User: The target is thioredoxin from Gammaproteobacteria: MSVKSVTKENFKSIVSEPGVKLIRFWASWCAPCMMMAPIYKNAANKLSDKALLGEVDVIAQPDLANLHRIRSIPTTVLYKDGKHMGQFSGVLNESELLSIVNQALN

The starting design is a 92-residue minibinder: GRPLAHLKYRKFQMRIGDNVTIKIFDLNKEVLVTLTRPLVDGRLSESAFKELRRELESSPAGFSKEEIDDFVDYFRDILGEGAIEDFFRRNR

A model of the two together, with the target as the first chain:
Amino acid sequence: MSVKSVTKENFKSIVSEPGVKLIRFWASWCAPCMMMAPIYKNAANKLSDKALLGEVDVIAQPDLANLHRIRSIPTTVLYKDGKHMGQFSGVLNESELLSIVNQALN
Amino acid sequence: GRPLAHLKYRKFQMRIGDNVTIKIFDLNKEVLVTLTRPLVDGRLSESAFKELRRELESSPAGFSKEEIDDFVDYFRDILGEGAIEDFFRRNR
Repeated sequence: MSVKSVTKENFKSIVSEPGVKLIRFWASWCAPCMMMAPIYKNAANKLSDKALLGEVDVIAQPDLANLHRIRSIPTTVLYKDGKHMGQFSGVLNESELLSIVNQALN
Repeated sequence: GRPLAHLKYRKFQMRIGDNVTIKIFDLNKEVLVTLTRPLVDGRLSESAFKELRRELESSPAGFSKEEIDDFVDYFRDILGEGAIEDFFRRNR
């Protein structure tokens, strides 16, 4: 139900599992990231049976940010069944998060 | 090194499926540029990146040359070079 903390140690296992994954890249100094945090948490609760919603602290996890070419935060990355399916820069509202997941599910 | 805010620019969405769709937005969520092109062997072709450059150059939003270079290089890094696929291949 809660947002999953994604790190270099668990990243591969998380995204390799079947199903839809969203991963939000953020940092505590980023005001738009902090504004998005409660929206993202609510979306994770609403989507708990449909997708895993995770997040990466780019201060703690620079290698994951570099792997995904994160040049601005927040940025949300989409995976499905181990495949990189999209990236969405900037704040996303709840409707946008739900739409991204529902479209990825088909 | 480079700060994360180096690409201090408009928002984008990129979706990868049978086609790749790239949308670039202004601050009011109005779409400024849309590109949709098929993948060939899981990657965008160089002609797709040339078209993205032309779309950015012709946009009335007035992208600077530096912004255009940054966007094209960004999407080429993600969609042309296979770094994510290489990561999974090495770490399986």

How does it sit?

Advisor: The binder's first strand pairs with the target strand running from Met85 to Ser89. Its third helix lies against target Arg69 and Arg71, and its fourth covers a hydrophobic patch around target Phe11 and Leu67. All structures and binding effects here are computed, so they may be mistaken.

User: What happens on changing binder Tyr74 to Phe and Ile84 to Val?

Advisor: Tyr74 rests against target Arg69 and Arg71 and hydrogen-bonds to Gln87, while Ile84 contacts target Leu67 and His84. The pair is predicted to destabilize the complex greatly, leaving no reliable placement for the binder. Losing either the hydroxyl or some hydrophobic bulk could be responsible.

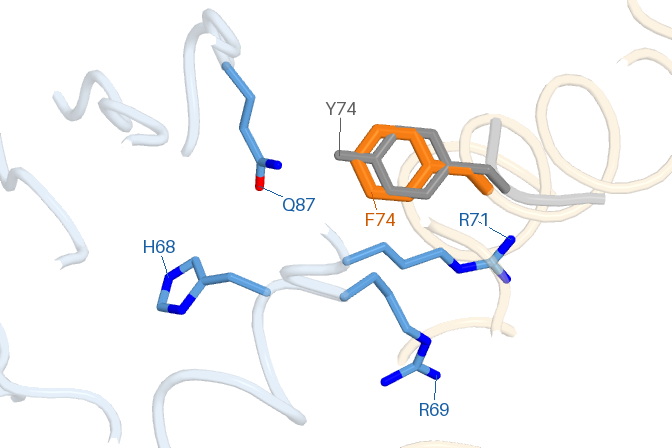
Tyr74 to Phe, overlaid on the earlier pose near target Arg69, Arg71 and Gln87, with the old side chain gray, the new orange and target residues blue. Dashes in these pictures mark polar contacts in a single prediction; the text goes by what most predictions agree on, which may be fewer bonds.

User: And Arg92 to Thr?

Advisor: This last binder residue only grazes target Lys12. Predicted binding is essentially unchanged. Thr grazes the same lysine, suggesting that the position contributes little.

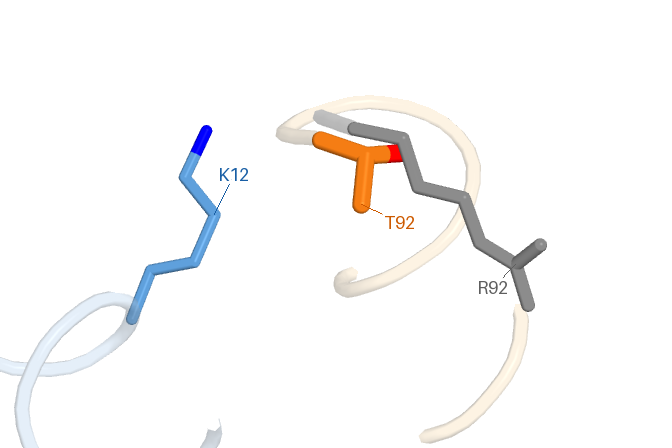
Arg92 to Thr beside target Lys12.

User: What about Leu4 to Phe with Arg10 to Gln?

Advisor: Leu4 nestles against target Trp29, Ile70 and Ile73, and Arg10 brushes target Ser89. This design is a poorer predicted binder. Phe4 makes no lasting contact, Gln10 stays marginal, and binder Lys11 leaves target Gly90. The ring may fit poorly where leucine sits, though either change could matter.

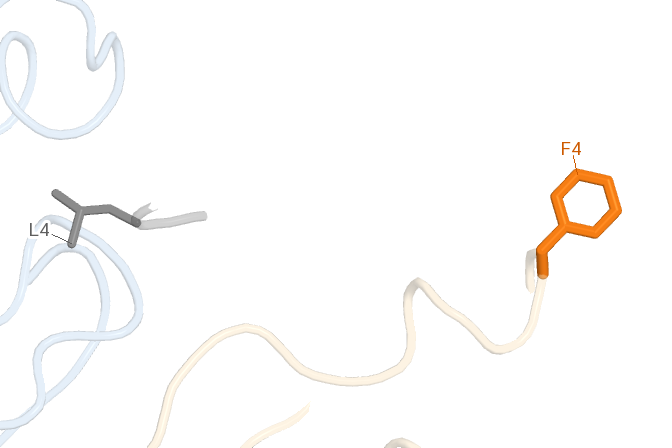
Leu4 to Phe, with the old binder overlaid on the new pose and no target residue close enough to draw.

User: Gln13 to Met and Phe88 to Arg?

Advisor: Gln13 touches the target's Phe88. The binder's own Phe88 lies among target Phe11, Lys12, Val15 and Tyr79. Together the changes are predicted to destabilize the complex severely. Met13 keeps its contact, but Arg88 disengages and the binder shifts. A charged side chain probably suits that greasy patch badly, although it is not tested alone.

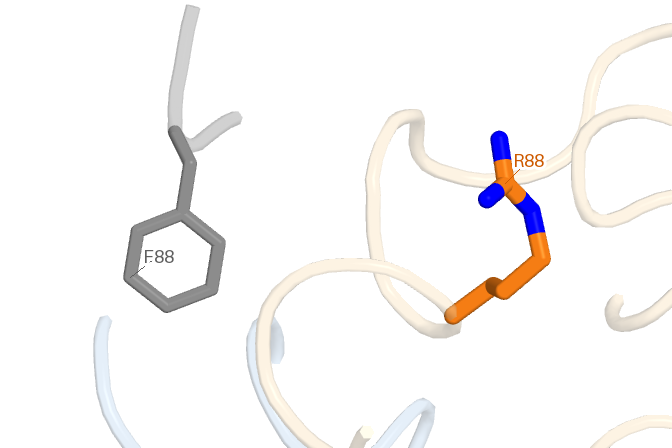
Binder Phe88 to Arg, with the old binder overlaid on the new pose and no target residue within drawing range.

User: Lys11 to Glu and Ala83 to Ser?

Advisor: Lys11 lies against target Gly90 and hydrogen-bonds to the Val91 backbone, while Ala83 skims target Leu67 and Arg69. The result is a much poorer predicted binder, with no trustworthy pose. Glutamate cannot donate a hydrogen bond as lysine does, which may contribute.

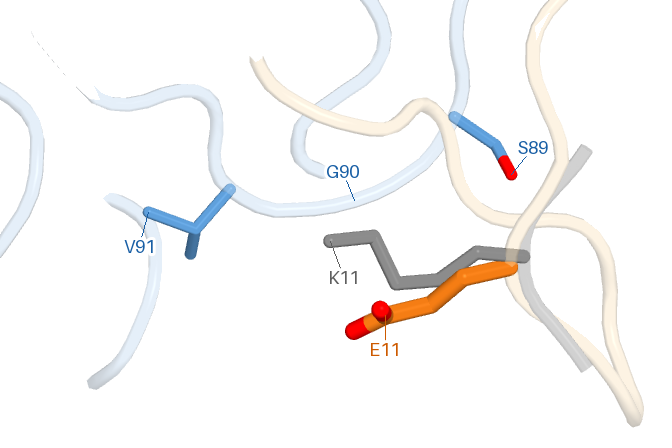
Lys11 to Glu, overlaid on the earlier pose near target Ser89, Gly90 and Val91.

User: How about Arg10 to Glu alone?

Advisor: Arg10 has just its faint contact with target Ser89. The change is predicted to destabilize the complex. Glu10 remains peripheral, and elsewhere salt bridges appear while some strand packing disappears. The contacts offer no clear explanation.

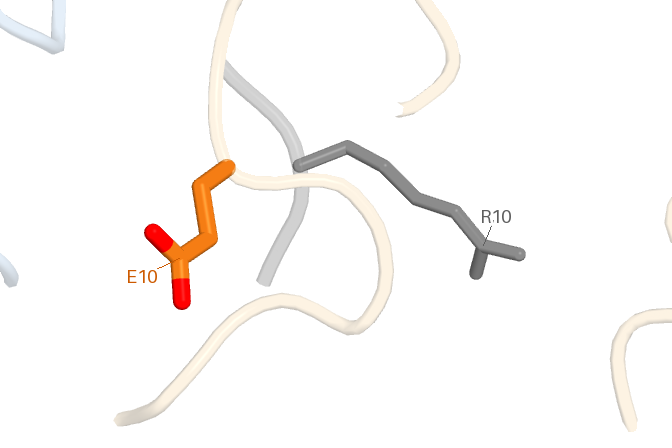
Arg10 to Glu, with no target residue near enough to show.

User: And Phe12 to Gln?

Advisor: Phe12 lies against target Gln87 and Ser89, pairing its backbone with Ser89. This change is predicted to stabilize the complex, and it gives the new working design. Gln12 contacts target Phe88, and binder Lys11 takes over the Ser89 pairing. The strand appears to slide by one residue, so the gain may come from the new register more than from glutamine's own contacts.

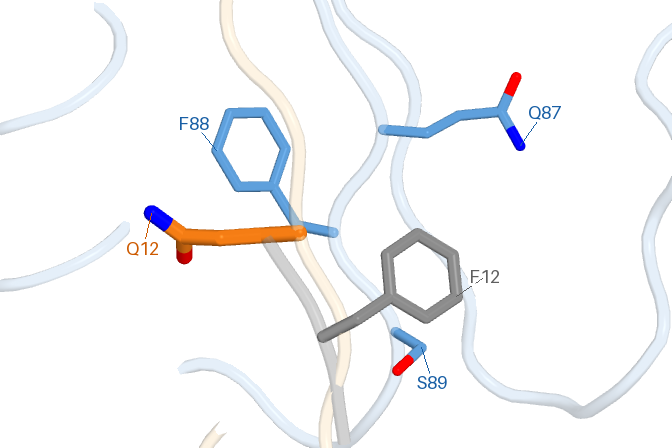
Phe12 to Gln near target Gln87, Phe88 and Ser89.

User: From there, Lys11 to Tyr and Glu81 to Asp?

Advisor: Lys11 now holds target Ser89 through its backbone, and Glu81 has no persistent partner. The design is a far better predicted binder, so both changes join Gln12 in the working design. Tyr11 keeps the pairing, leans on Ser89 and hydrogen-bonds to target Ser72. Asp81 forms a salt bridge with target Arg69. Both plausibly help, but their shares cannot be separated here.

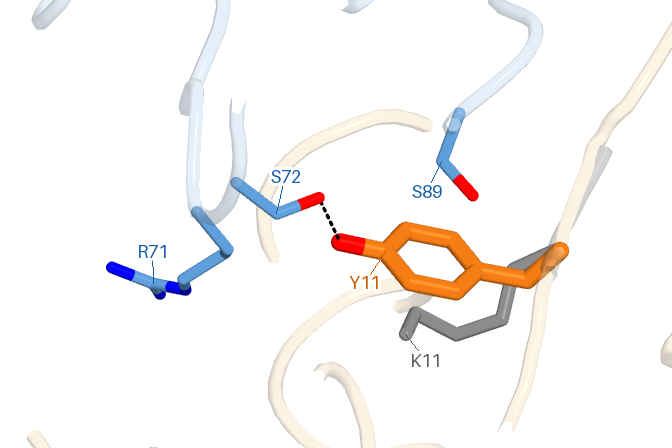
Lys11 to Tyr near target Arg71, Ser72 and Ser89.

User: What about Ile16 to Thr with Lys29 to Tyr?

Advisor: Ile16 now just brushes target Gln103, and Lys29 forms a salt bridge with target Glu96. These changes are predicted to destabilize the complex. Tyr29 trades the bridge for a hydrogen bond to the target's Val91 backbone, Thr16 drifts clear, and binder Ile78 loses packing. The lost charge pair is one possible cause.

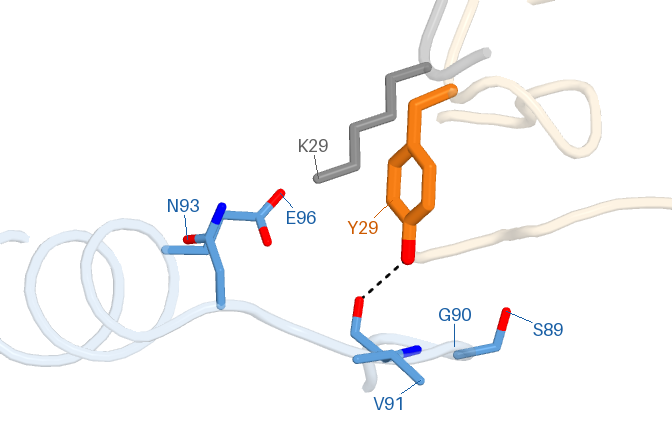
Lys29 to Tyr near target Val91, Asn93 and Glu96.

User: Arg54 to Glu?

Advisor: Arg54, on the second helix, makes no regular contact with the target. The design is neither a better nor a poorer predicted binder. Some third-helix contacts drop away, but Glu54 also stays off the interface, which probably explains the tolerance.

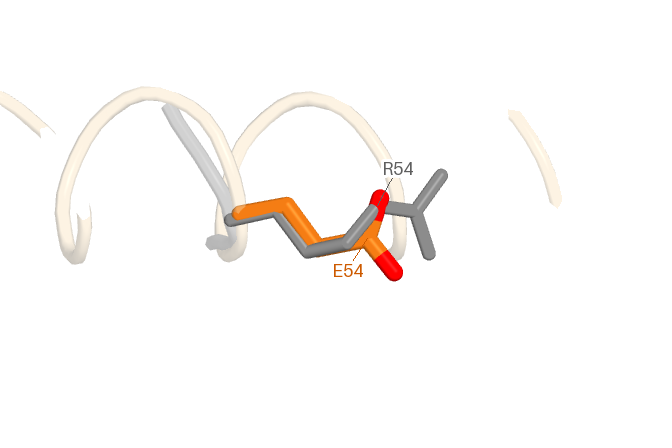
Arg54 to Glu, with no target residue close enough to draw.

User: And Gln13 to Arg?

Advisor: Gln13 now lies over target Gly86 and Gln87, pairing backbones with the latter. Arginine makes this a much poorer predicted binder. It keeps the pairing and hydrogen-bonds to Gln87, but binder Arg10 loses its bond to target Ser89, and Tyr11 its bond to Ser72. The longer, charged side chain may unsettle the strand.

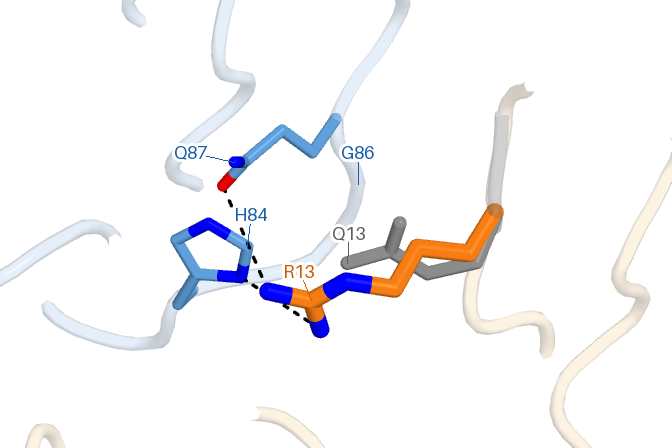
Gln13 to Arg near target His84, Gly86 and Gln87.

User: What does Arg15 to Phe do?

Advisor: Arg15 rests on target Met85 and pairs with its backbone. The change is predicted to destabilize the complex substantially. Phe15 keeps those contacts and adds target His84 and Gly86, while binder His6, Met14 and Ile78 lose contacts. The ring's local gains may come at the expense of the overall fit.

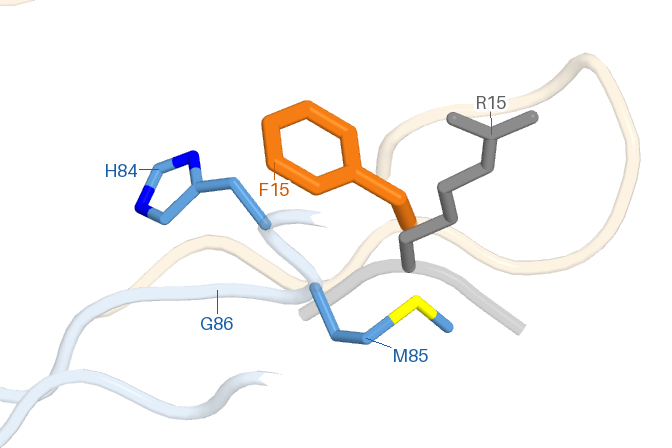
Arg15 to Phe near target His84, Met85 and Gly86.

User: Asp81 to Arg with Arg92 to Met?

Advisor: Asp81 has its salt bridge to target Arg69, and Arg92 grazes target Lys12. This is a far poorer predicted binder. Arg81 puts a positive charge beside Arg69, and binder Asp77 loses its bridge to target Arg71. Met92 only skims target Ser16, so repulsion is the likelier cause.

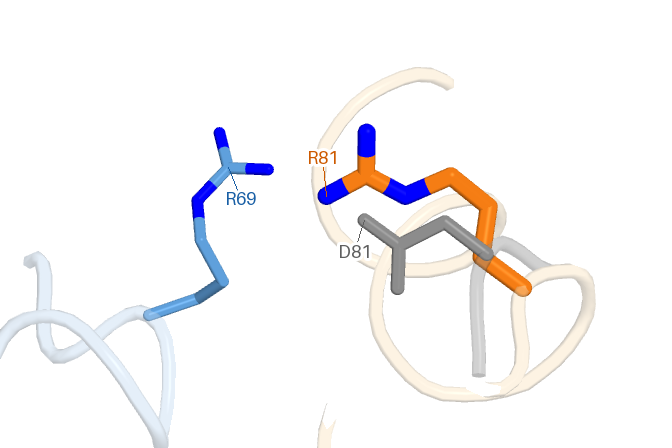
Asp81 to Arg beside target Arg69.

User: And Arg92 to Gln alone?

Advisor: Again the starting point is that light touch on target Lys12. The complex is predicted to be about as stable as before. Gln92 loses the touch, which, like the threonine result, suggests a dispensable contact.

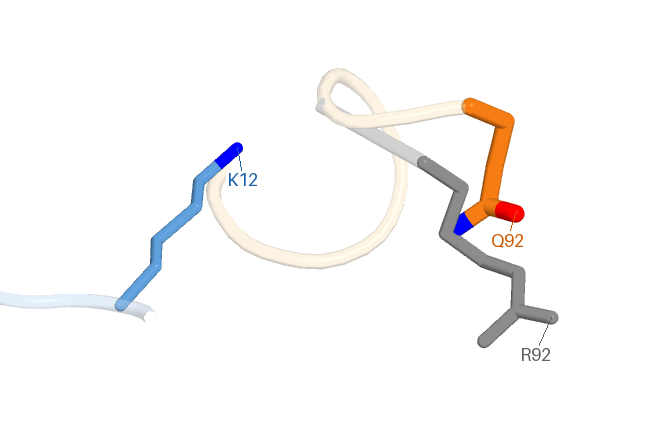
Arg92 to Gln near target Lys12.

User: What about Arg10 to Phe with Tyr11 to Leu?

Advisor: Arg10 now lies against target Gly90 and hydrogen-bonds to the backbones of Ser89 and Val91. Tyr11 engages target Ser72 and Ser89. A large destabilization of the complex is predicted. Phe10 lies along Ser89 and Gly90, and Leu11 retains only the backbone bonds. Neither side chain can hydrogen-bond, which likely explains the loss.

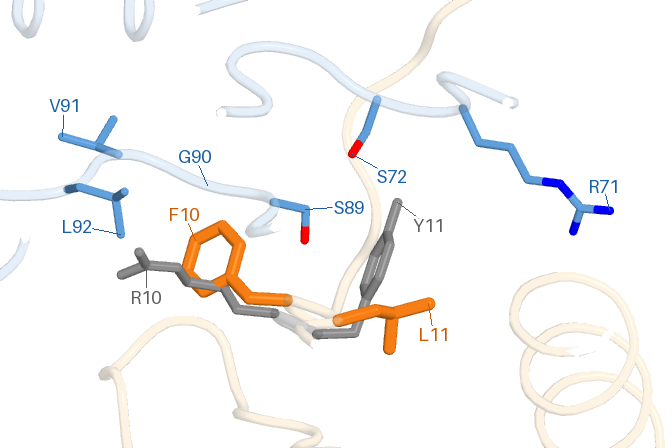
Arg10 to Phe and Tyr11 to Leu near target Ser72, Ser89, Gly90 and Val91.

User: And Arg10 to Phe with Tyr11 to Asp?

Advisor: The old contacts are the same, with target Ser72 and Ser89 through Val91. This too is a much poorer predicted binder. Asp11 gains a salt bridge to target Arg71, but the Ser72 bond and Arg10's hydrogen bonds are gone. Both designs contain Phe10 and lack Tyr11, so the cost cannot be assigned to one position.

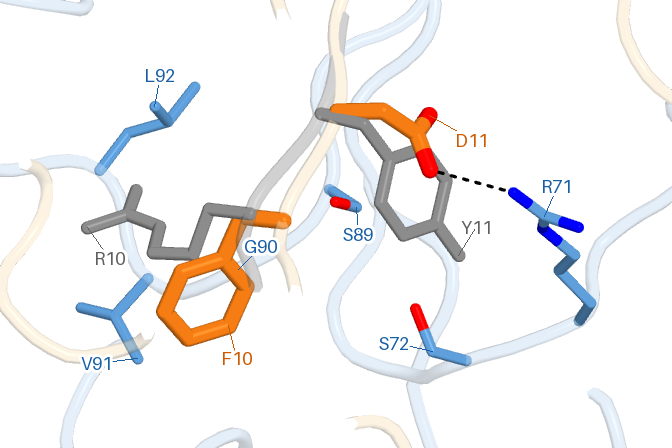
Arg10 to Phe and Tyr11 to Asp near target Arg71, Ser72, Ser89 and Val91.

User: Met14 to Tyr and Arg15 to Glu?

Advisor: Met14 tucks among target Leu78, Phe88, Gln103 and Ala104, while Arg15 pairs with target Met85. The combination is predicted to destabilize the complex greatly. Tyr14 leaves that pocket and hardly reaches Met85. Glu15 gains a salt bridge to target Lys83 but loses the backbone pairing. A rigid ring may not fit where flexible methionine does, though Glu15 could share the blame.

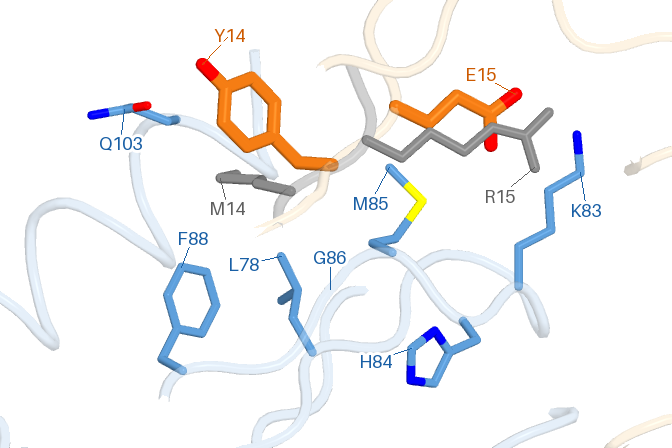
Met14 to Tyr and Arg15 to Glu near target Leu78, Lys83, Met85, Phe88 and Gln103.

User: And Arg10 to Lys with Asp81 to Glu?

Advisor: Arg10 bonds to the target backbone at Ser89 and Val91, and Asp81 bridges to target Arg69. Predicted binding stays about level. Lys10 keeps the Val91 bond, while Glu81 loses the bridge. Preserving both charges may be enough, and this hints that Tyr11 supplies more of the earlier gain than Asp81.

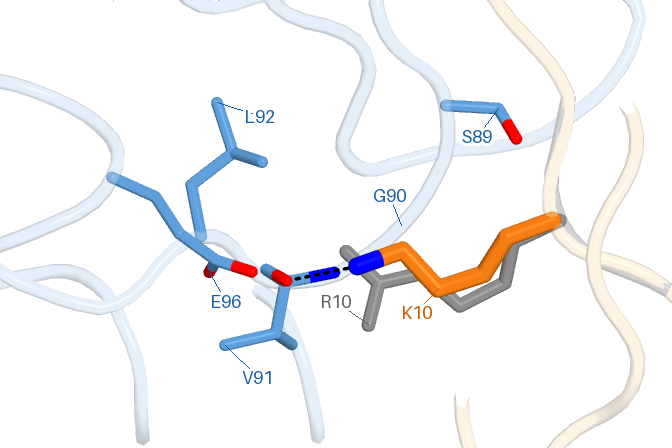
Arg10 to Lys near target Ser89, Val91 and Glu96.

User: Which design is best overall?

Advisor: The working design, carrying Lys11 to Tyr, Phe12 to Gln and Glu81 to Asp, is a far better predicted binder than the start, with a confidently modelled interface.

Its sequence is: GRPLAHLKYRYQQMRIGDNVTIKIFDLNKEVLVTLTRPLVDGRLSESAFKELRRELESSPAGFSKEEIDDFVDYFRDILGDGAIEDFFRRNR

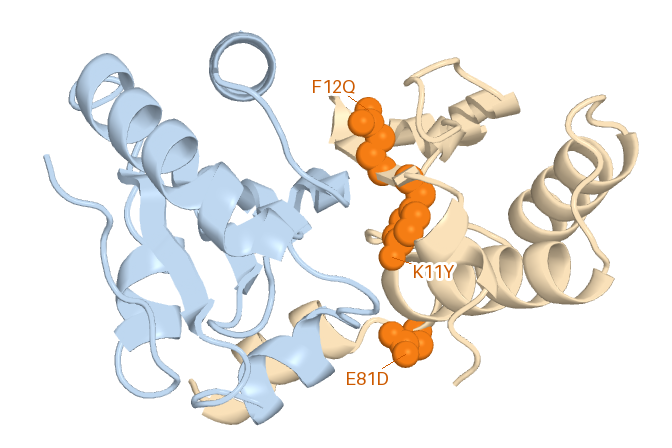
The whole final complex, with the target pale blue, the binder pale orange and the changed side chains as orange spheres.

User: What does this target want from a binder?

Advisor: The predictions favor a strand whose positions 11, 13 and 15 pair with target Ser89, Gln87 and Met85. Along it they favor a positive hydrogen-bond donor at 10, tyrosine reaching target Ser72 from 11, glutamine at 12 and 13, flexible hydrophobic methionine at 14 and arginine at 15.

On the helices, they favor acidic residues at 77 and 81 near target Arg71 and Arg69, with Tyr74 and Ile78 alongside. Hydrophobic Ile84, Phe87 and Phe88 cover the target patch around Phe11 and Leu67, and in a loop Lys29 complements target Glu96. Binder positions 54 and 92 appear tolerant.

The predictions disfavor arginine at 13 and phenylalanine at 15, even though each adds local contacts. From paired changes, and so less certainly, they argue against positive charge at 81 or 88, a ring at 14, trimming 74 and 84 together, and giving up the hydrogen-bonding side chains at 10 and 11.